The target is a resolvase/invertase-type recombinase catalytic domain-containing protein from Alphaproteobacteria: MAIYGYARVSTIDQYLAIQEAALKAAGCTVIQEEKKSGSTKQDRKELNTLLEFMRDGDNLVVTRVDRLARSVGDLQEIVRLLKQKGVTLKATE

The starting binder is an antibody Fv: VH: QVQLVQSGAEVKKPGSSVKVSCKASGGSSTILLISWVRQAPGQGLEYLGYIIIDLDIPRYNQKFKGRVTITADKSTSTAYMELSSLRSEDTAVYYCARGETGSDGGDWDIYWGQGTMVTVSS VL: DVVMTQSPLSLPVTLGQPASISCRSSQSLLDRKGNDLLYWFQQRPGQSPRRLIYKGSNRASGVPDRFSGSGSGTDFTLKISRVEAEDVGVYYCMQDLEIFWTFGQGTKLEIK

Backbone model:
């Protein structure tokens, strides 16, 4: 059982550090970080990489769930994938 | 089959609160994300917010922030939407909706509850 | 916010004739995967919305093939090739590009 964190911002690195501190306080030992990409083909590269490595019983922690997706459809798709993998999703806020 | 069953119609006075329930049943348990949408008489559809029931994590449309509270009871697969400080403009049918994706993740469907009429009148 | 604009708002149609409804968004609905995040719903009188078209042009399961969706980016069209009496109702377009859905104003289809 590993506790992964995921952090994402669009513009300012100082908000990423704030997310990282909150995720460390939540017990995350591995934190993946991502800045919003301008490329349509590379959207959420670090999140997708993290999803490939996570296993049944792992935890994914974010500060808010909208770090994972901006649309309802995308969020539902990601939550479905996590549930199918047996990964528990948590939000600190 | 996915079903969304909502609580019955309500008549409320201005300044009070209303709490509408939405019970999900009969479908896959892959995703329990419930969206709330309202429709004033003769008007279009307006999104209020959602909750991921299993996580008890709500998000709100900023237009309604401070007046809408969305909660869940995971043990009964039920979501609740509470709207406070009611005004006559809040008279509407309130719908819950649930998205479901296929086993391969390809198709995303929306299932709607039957609606709950909330009438705000003095 | 993504603003969705439908036209016409009222659409009287002769039974058996085609109908066409336009939906325009204030910004492109293409996502990073090339999908148009545009959905069409039908609401018959006194009923909940019923899905018709997902992701711009894909007909939902159980929807008759006389319904079709077309367009991309900011301009979309719902077509009914031959209107039937059961098609009476209000039609909405919706976007899921942003976290909260926004809807067109609705197009009321009536048999004249």
């Amino acid at each position: 059982m590993a506790i992964y964190g995921y952090a994402r911002v669009s513009t300012i690195d100082q908000y990423l550090a704030i997310q990282e501190a909150a995720l460390k306080a939540a017990g995350c030992t591995v934190i993946q970080e991502e800045k919003k990409s301008g490329s349509t083909k590379q959207d959420r590269k670090e999140l997708n990489t993290l999803l490939e490595f996570m296993r049944d019983g792992d935890n994914l922690v974010v500060t808010r769930v909208d770090r994972l997706a901006r649309s309802v459809g995308d969020l539902q798709e990601i939550v479905r994938l996590l549930k199918q993998k047996g990964v528990t999703l948590k939000a600190t806020e | 089959q996915v079903q969304l069953v909502q609580s019955g119609a309500e008549v409320k006075k201005p300044g009070s609160s209303v709490k509408v329930s939405c019970k999900a049943s009969g479908g896959s348990s892959t995703i329990l994300l419930i969206s709330w949408v309202r429709q004033a008489p003769g008007q279009g559809l307006e999104y209020l917010g959602y909750i991921i029931i299993d996580l008890d994590i709500p998000r709100y449309n900023q237009k309604f922030k401070g007046r809408v509270t969305i909660t869940a009871d995971k043990s009964t697969s039920t979501a609740y939407m509470e709207l406070s400080s009611l005004r006559s403009e809040d008279t509407a049918v309130y719908y819950c909706a649930r998205g479901e994706t296929g086993s391969d993740g390809g198709d995303w469907d929306i299932y709607w509850g039957q609606g709950t009429m909330v009438t705000v009148s003095s | 916010d993504v603003v969705m604009t439908q036209s016409p708002l009222s659409l009287p149609v002769t039974l058996g004739q085609p109908a066409s409804i336009s939906c325009r968004s204030s910004q492109s609905l293409l996502d990073r995967k090339g999908n148009d995040l545009l959905y069409w719903f039908q609401q018959r009188p006194g009923q909940s919305p019923r899905r018709l078209i997902y992701k711009g042009s894909n007909r939902a399961s159980g929807v008759p093939d006389r319904f079709s969706g077309s367009g991309s980016g900011t301009d979309f069209t719902l077509k009914i090739s031959r209107v039937e009496a059961e098609d009476v109702g209000v039609y909405y377009c919706m976007q899921d590009l942003e976290i909260f859905w926004t809807f067109g104003q609705g197009t009321k289809l009536e048999i004249k």

Binder residues carry the prefix VH or VL, and unprefixed residues belong to the target. Numbering runs sequentially along each chain. All structures and outcomes here are computed predictions, plausible but untested by experiment.

The site centers on a target helix bearing Val72, Gly73, Leu75, Gln76, Val79, Arg80 and Lys83. Nearby lie Val65, Asp66, a loop containing Arg70 and Ser71, and a strand from Thr88 to Ala91. The VH loops cover the helix and strand, while CDR-L3 meets the loop and the start of the helix.

The first mutant changes VL Trp101 to Ile, in CDR-L3, where the indole rests against Val72. With this mutation the binder is predicted to bind worse than the start. It cannot be placed reliably on the target, so the cause is uncertain, but isoleucine may be too small to fill the ring's space.

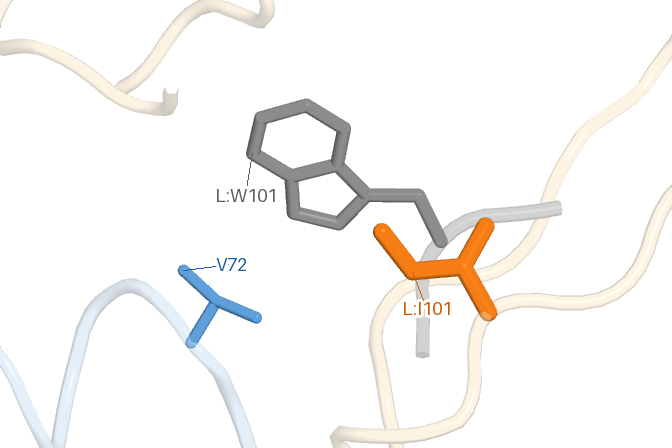
VL Trp101 to Ile beside Val72, with the old side chain gray, the new one orange and the target blue. Only one of the repeated predictions is pictured each time, with dashes for its possible hydrogen bonds; the description keeps to bonds found in a majority of the models.

Also in CDR-L3, VL Ile99 to Glu replaces a residue that lies against Asp66 and Arg70 and shares a backbone hydrogen bond with the latter. Predicted affinity increases, making this the best design so far. The backbone bond survives, but the glutamate sits near the like-charged Asp66, and VL Arg32 loses its salt bridge to Asp43. These contacts do not explain the gain, though a polar residue may suit such charged surroundings.

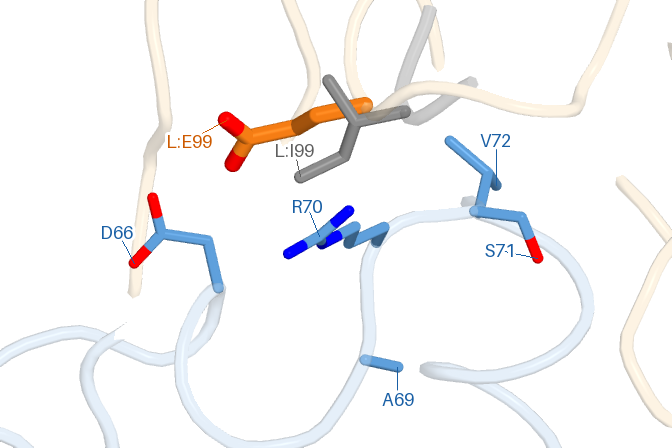
VL Ile99 to Glu, with target Asp66, Arg70 and Ser71.

With VL Glu99 carried forward, the next mutant combines VH Leu55 to Phe and VH Ile57 to Phe in CDR-H2. The leucine touches Leu89, and the isoleucine Val65 and Ala91. Modelled binding is worse than in the best design so far. The rings reach further, to Val79 and along the strand respectively, but VH Arg59 leaves Val65. One or both may crowd the loop.

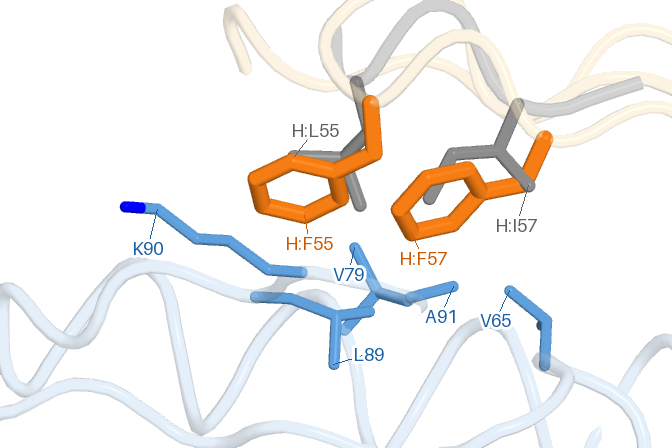
VH Leu55 to Phe and VH Ile57 to Phe, with target Val65, Val79 and Leu89 to Ala91.

VL Glu99 to Leu revisits the position beside Asp66 and Arg70. This mutant is predicted to bind less strongly. The leucine settles against Val65, Ser71 and Val72, the backbone bond to Arg70 disappears, and the binder shifts, taking VH Leu33, VH Tyr50 and VH Ile52 off Leu75. The new hydrophobic contacts seem to come at the expense of central packing.

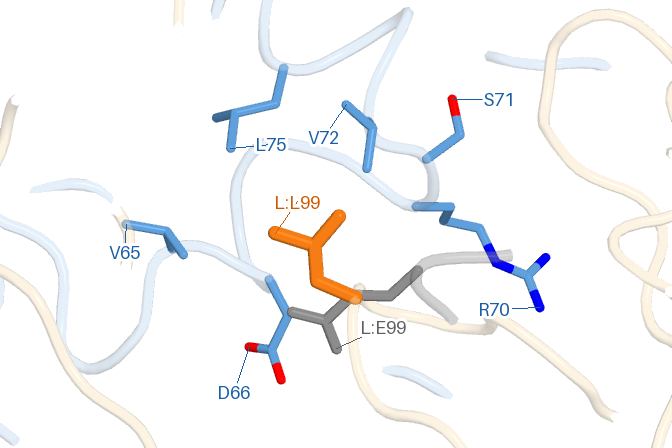
VL Glu99 to Leu, with target Val65, Arg70, Val72 and Leu75.

VH Thr30 to Gln, in CDR-H1, is paired with VH Asp54 to Glu, in CDR-H2. Both original residues engage Lys83, by a backbone hydrogen bond and a salt bridge respectively. The mutant roughly ties on predicted affinity and is not kept. The glutamine retains the backbone bond and leans on Lys83, while the glutamate only grazes it, so gain and loss may cancel.

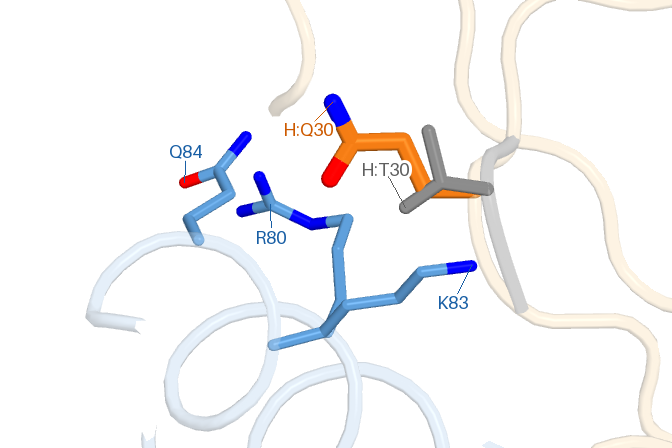
VH Thr30 to Gln, with target Arg80, Lys83 and Gln84.

VH Asp54 to Glu next accompanies VH Ile31 to Leu, which alters a CDR-H1 residue lying against Val79, Arg80 and Lys83. With both in place, the binder is expected to bind worse. Here the glutamate keeps the salt bridge to Lys83, but the leucine finds no stable contact. Leucine's shape may fit the helix poorly, although the pair does not isolate that effect.

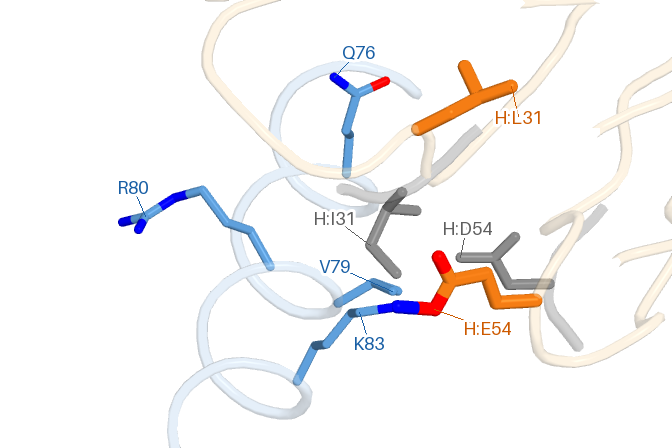
VH Ile31 to Leu and VH Asp54 to Glu, with target Val79, Arg80 and Lys83.

In CDR-H3, VH Trp108 to Tyr exchanges a ring that covers Val72 and Gly73 and hydrogen bonds to Gln76. Computed affinity is about maintained, and the tryptophan stays. Tyrosine keeps only the Gly73 contact, but VH Tyr50 now meets Val72, which may compensate for the smaller ring.

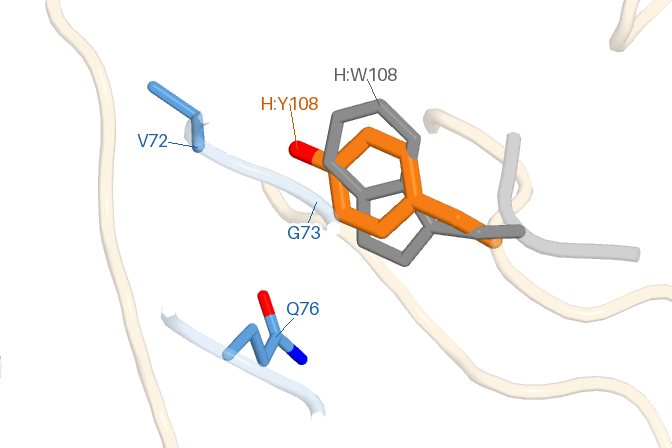
VH Trp108 to Tyr, with target Val72, Gly73 and Gln76.

VH Leu33 to Lys changes a CDR-H1 side chain seated on Val72 and Leu75. Compared with the best design so far, predicted binding is far worse. No dependable bound arrangement emerges. A likely reason is the cost of stripping water from a charged amine to bury it against hydrocarbon.

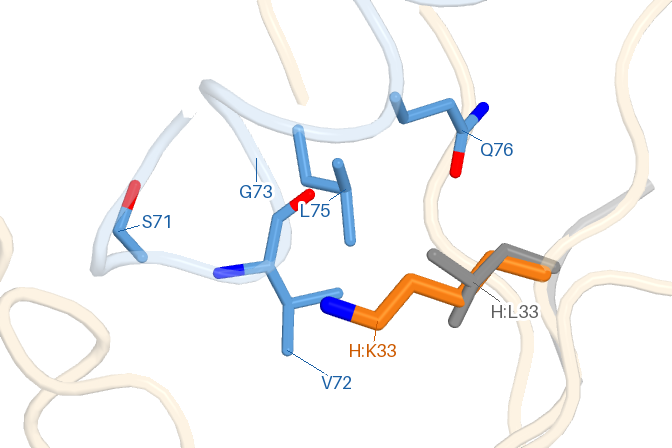
VH Leu33 to Lys, laid onto the earlier design's pose, with target Val72, Leu75 and Gln76.

VL Asp96 to Asn alters a CDR-L3 residue that touches Ser71 and Val72 and hydrogen bonds to the backbone of Val72 and Gly73. The mutant is predicted to bind far less strongly, and its position on the target is uncertain. Exposed backbone NH groups at the start of a helix favor a carboxylate, and a neutral amide may be a poor substitute in that arrangement.

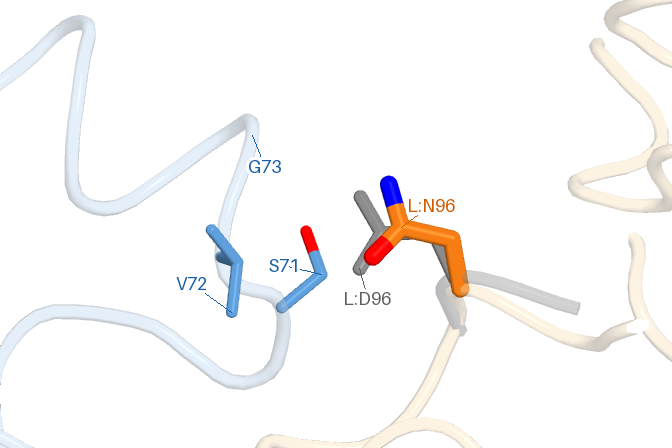
VL Asp96 to Asn, with target Ser71, Val72 and Gly73.

The next mutant joins VH Ile31 to Asn, facing Val79, Arg80 and Lys83, with VL Glu99 to Ser, beside Asp66 and Arg70. It comes out about level on predicted affinity, and neither mutation is kept. Asparagine still touches Val79 and Lys83, and serine preserves the backbone bond to Arg70. Unless the two effects offset each other, VL position 99 may need polarity more than charge.

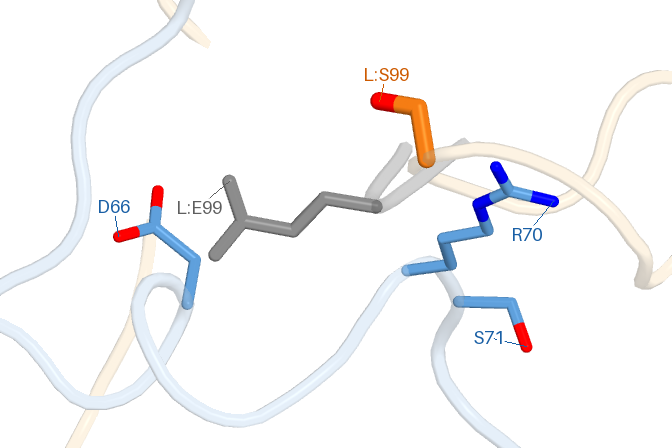
VL Glu99 to Ser, with target Asp66, Arg70 and Ser71.

VH Ile31 to Gly removes the side chain that meets Val79, Arg80 and Lys83. The binder is predicted to bind better, and this becomes the best design so far. Glycine itself only brushes the helix, but new backbone hydrogen bonds link VH Thr30 to Arg80 and VH Leu33 to Gln76. Its small size and flexibility probably let the loop settle against the target.

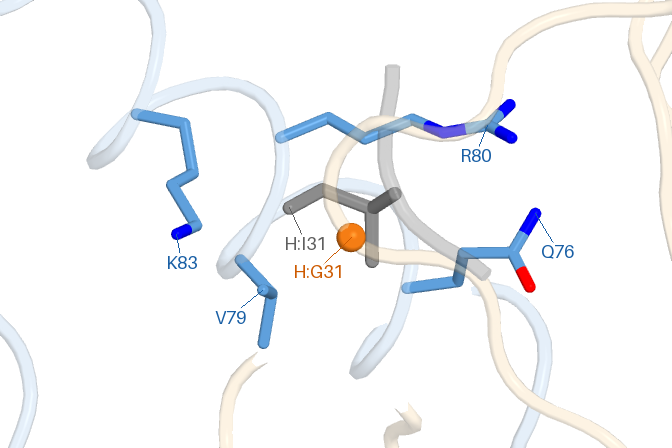
VH Ile31 to Gly, with target Gln76, Val79, Arg80 and Lys83.

On that background, VH Ser35 to Phe enlarges a CDR-H1 residue that scarcely reaches Val72. Predicted affinity falls sharply. The ring gains contact with Val72, but VH Leu33 loses it, and both new backbone bonds disappear. The added bulk appears to pry the loop from its seat.

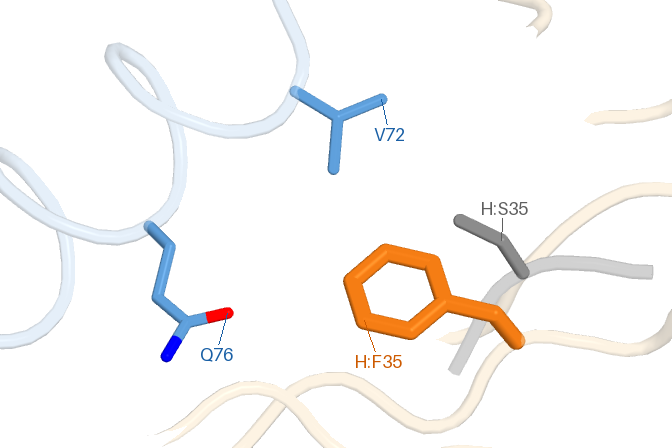
VH Ser35 to Phe, with target Val72 and Gln76.

VL Arg32 to Asp reverses a CDR-L1 charge. The arginine touches Thr40 and pairs with Asp74, while lying near the like-charged Arg44. Modelled binding is about equivalent, so the arginine remains. Aspartate forms a salt bridge with Arg44 instead, suggesting that this patch offers a partner for either charge.

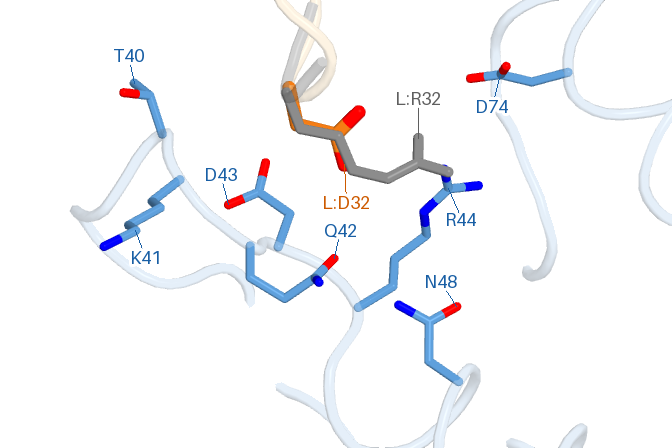
VL Arg32 to Asp, with target Thr40, Arg44 and Asp74.

In CDR-H2, VH Tyr50 to Ile replaces a ring spanning Val65, Val72 and Leu75. The mutant is expected to bind less strongly. Isoleucine makes only glancing contact with Val72, and the CDR-H1 backbone bonds to Gln76 and Arg80 are lost. Hydrophobicity alone seems insufficient without the ring's reach.

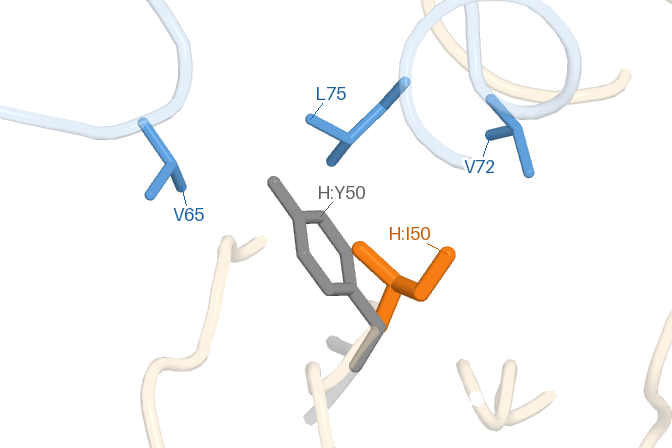
VH Tyr50 to Ile, with target Val65, Val72 and Leu75.

VH Leu33 to Tyr is combined with VL Arg32 to Tyr. The leucine contacts Val72, Leu75 and Gln76, and the arginine Thr40 and Asp74. Against the best design so far, the mutant loses on predicted affinity. VH Tyr33 keeps the same neighbors and VL Tyr32 hydrogen bonds to Arg44, but VH Ile52 leaves Val79, and VH Arg59 no longer rests on Val65 and Asp66. Disturbed CDR-H2 packing may be the cause, and either mutation could be responsible.

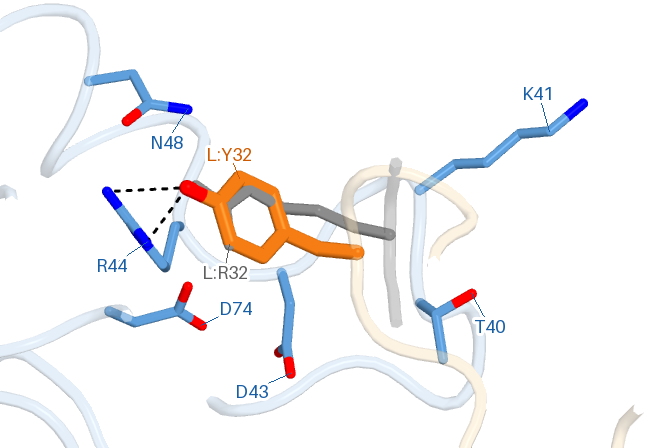
VL Arg32 to Tyr, with target Thr40, Arg44 and Asp74.

Another pair is VH Leu55 to Tyr, at the Leu89 contact, and VL Asp96 to Tyr, at the hydrogen bonds to Val72 and Gly73. With both in place, predicted binding improves, and both are carried forward. VH Tyr55 lies across Val79, Lys83, Thr88 and Leu89 and hydrogen bonds to the backbone of Val87. VL Tyr96 merely skims Ser71, and VH Asp54 loses its salt bridge. Spanning helix and strand may outweigh these losses, but neither mutation is tested alone. Despite the asparagine result, VL Asp96 appears replaceable in this setting.

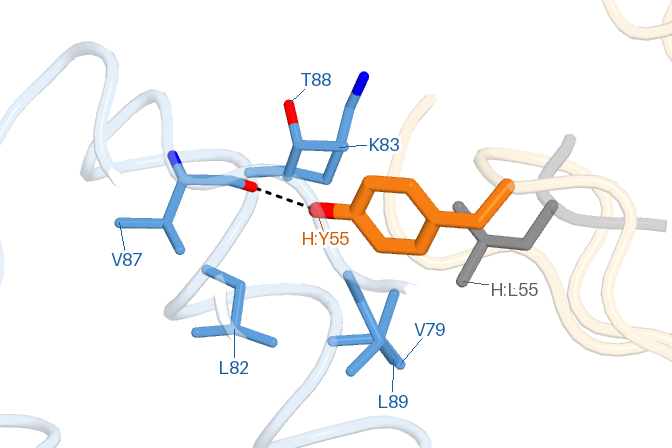
VH Leu55 to Tyr, with target Val79, Lys83 and Val87 to Leu89.

VL Leu97 to Val shortens a CDR-L3 side chain resting on Arg70. Computed affinity is essentially unchanged, and the leucine is retained. Valine also reaches Arg70, so either aliphatic residue seems adequate.

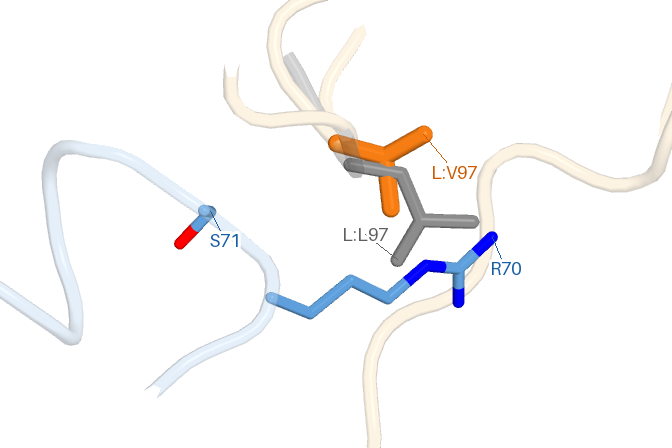
VL Leu97 to Val, with target Arg70 and Ser71.

The best design overall carries VH Ile31 to Gly, VH Leu55 to Tyr, VL Asp96 to Tyr and VL Ile99 to Glu. It is predicted to bind far better than the start, and its interface is modelled with confidence.

Its sequence is: VH: QVQLVQSGAEVKKPGSSVKVSCKASGGSSTGLLISWVRQAPGQGLEYLGYIIIDYDIPRYNQKFKGRVTITADKSTSTAYMELSSLRSEDTAVYYCARGETGSDGGDWDIYWGQGTMVTVSS VL: DVVMTQSPLSLPVTLGQPASISCRSSQSLLDRKGNDLLYWFQQRPGQSPRRLIYKGSNRASGVPDRFSGSGSGTDFTLKISRVEAEDVGVYYCMQYLEEFWTFGQGTKLEIK

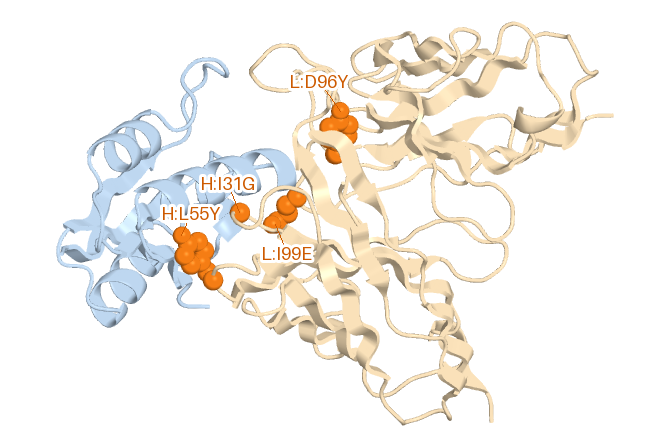
The final complex, with the target pale blue, the binder pale orange and the side chains that differ from the start as orange spheres.

The predictions favor a binder that covers the hydrophobic surface of Val65, Val72, Leu75 and Val79 with VH Leu33, VH Tyr50 and VH Ile52, and that retains the large ring of VL Trp101. Along the strand they favor VH Ile57 beside VH Tyr55, whose hydroxyl can add a hydrogen bond to its packing, though that tyrosine is tested only together with VL Tyr96. Small residues at VH positions 31 and 35 appear to help the CDR-H1 backbone approach the helix.

Around this core, the preferred design pairs VH Arg59 with Asp66, VH Glu100 with Arg80 and VL Glu98 with Arg70, and keeps a polar residue at VL position 99 with its backbone bonded to Arg70. There is latitude for either charge at VL position 32, valine at VL position 97 and tyrosine at VH position 108. The predictions argue against lysine at VH position 33, bulk at VH position 35, paired phenylalanines at VH positions 55 and 57, asparagine at VL position 96, and trading the ring of VH Tyr50 or VL Trp101 for a smaller aliphatic side chain.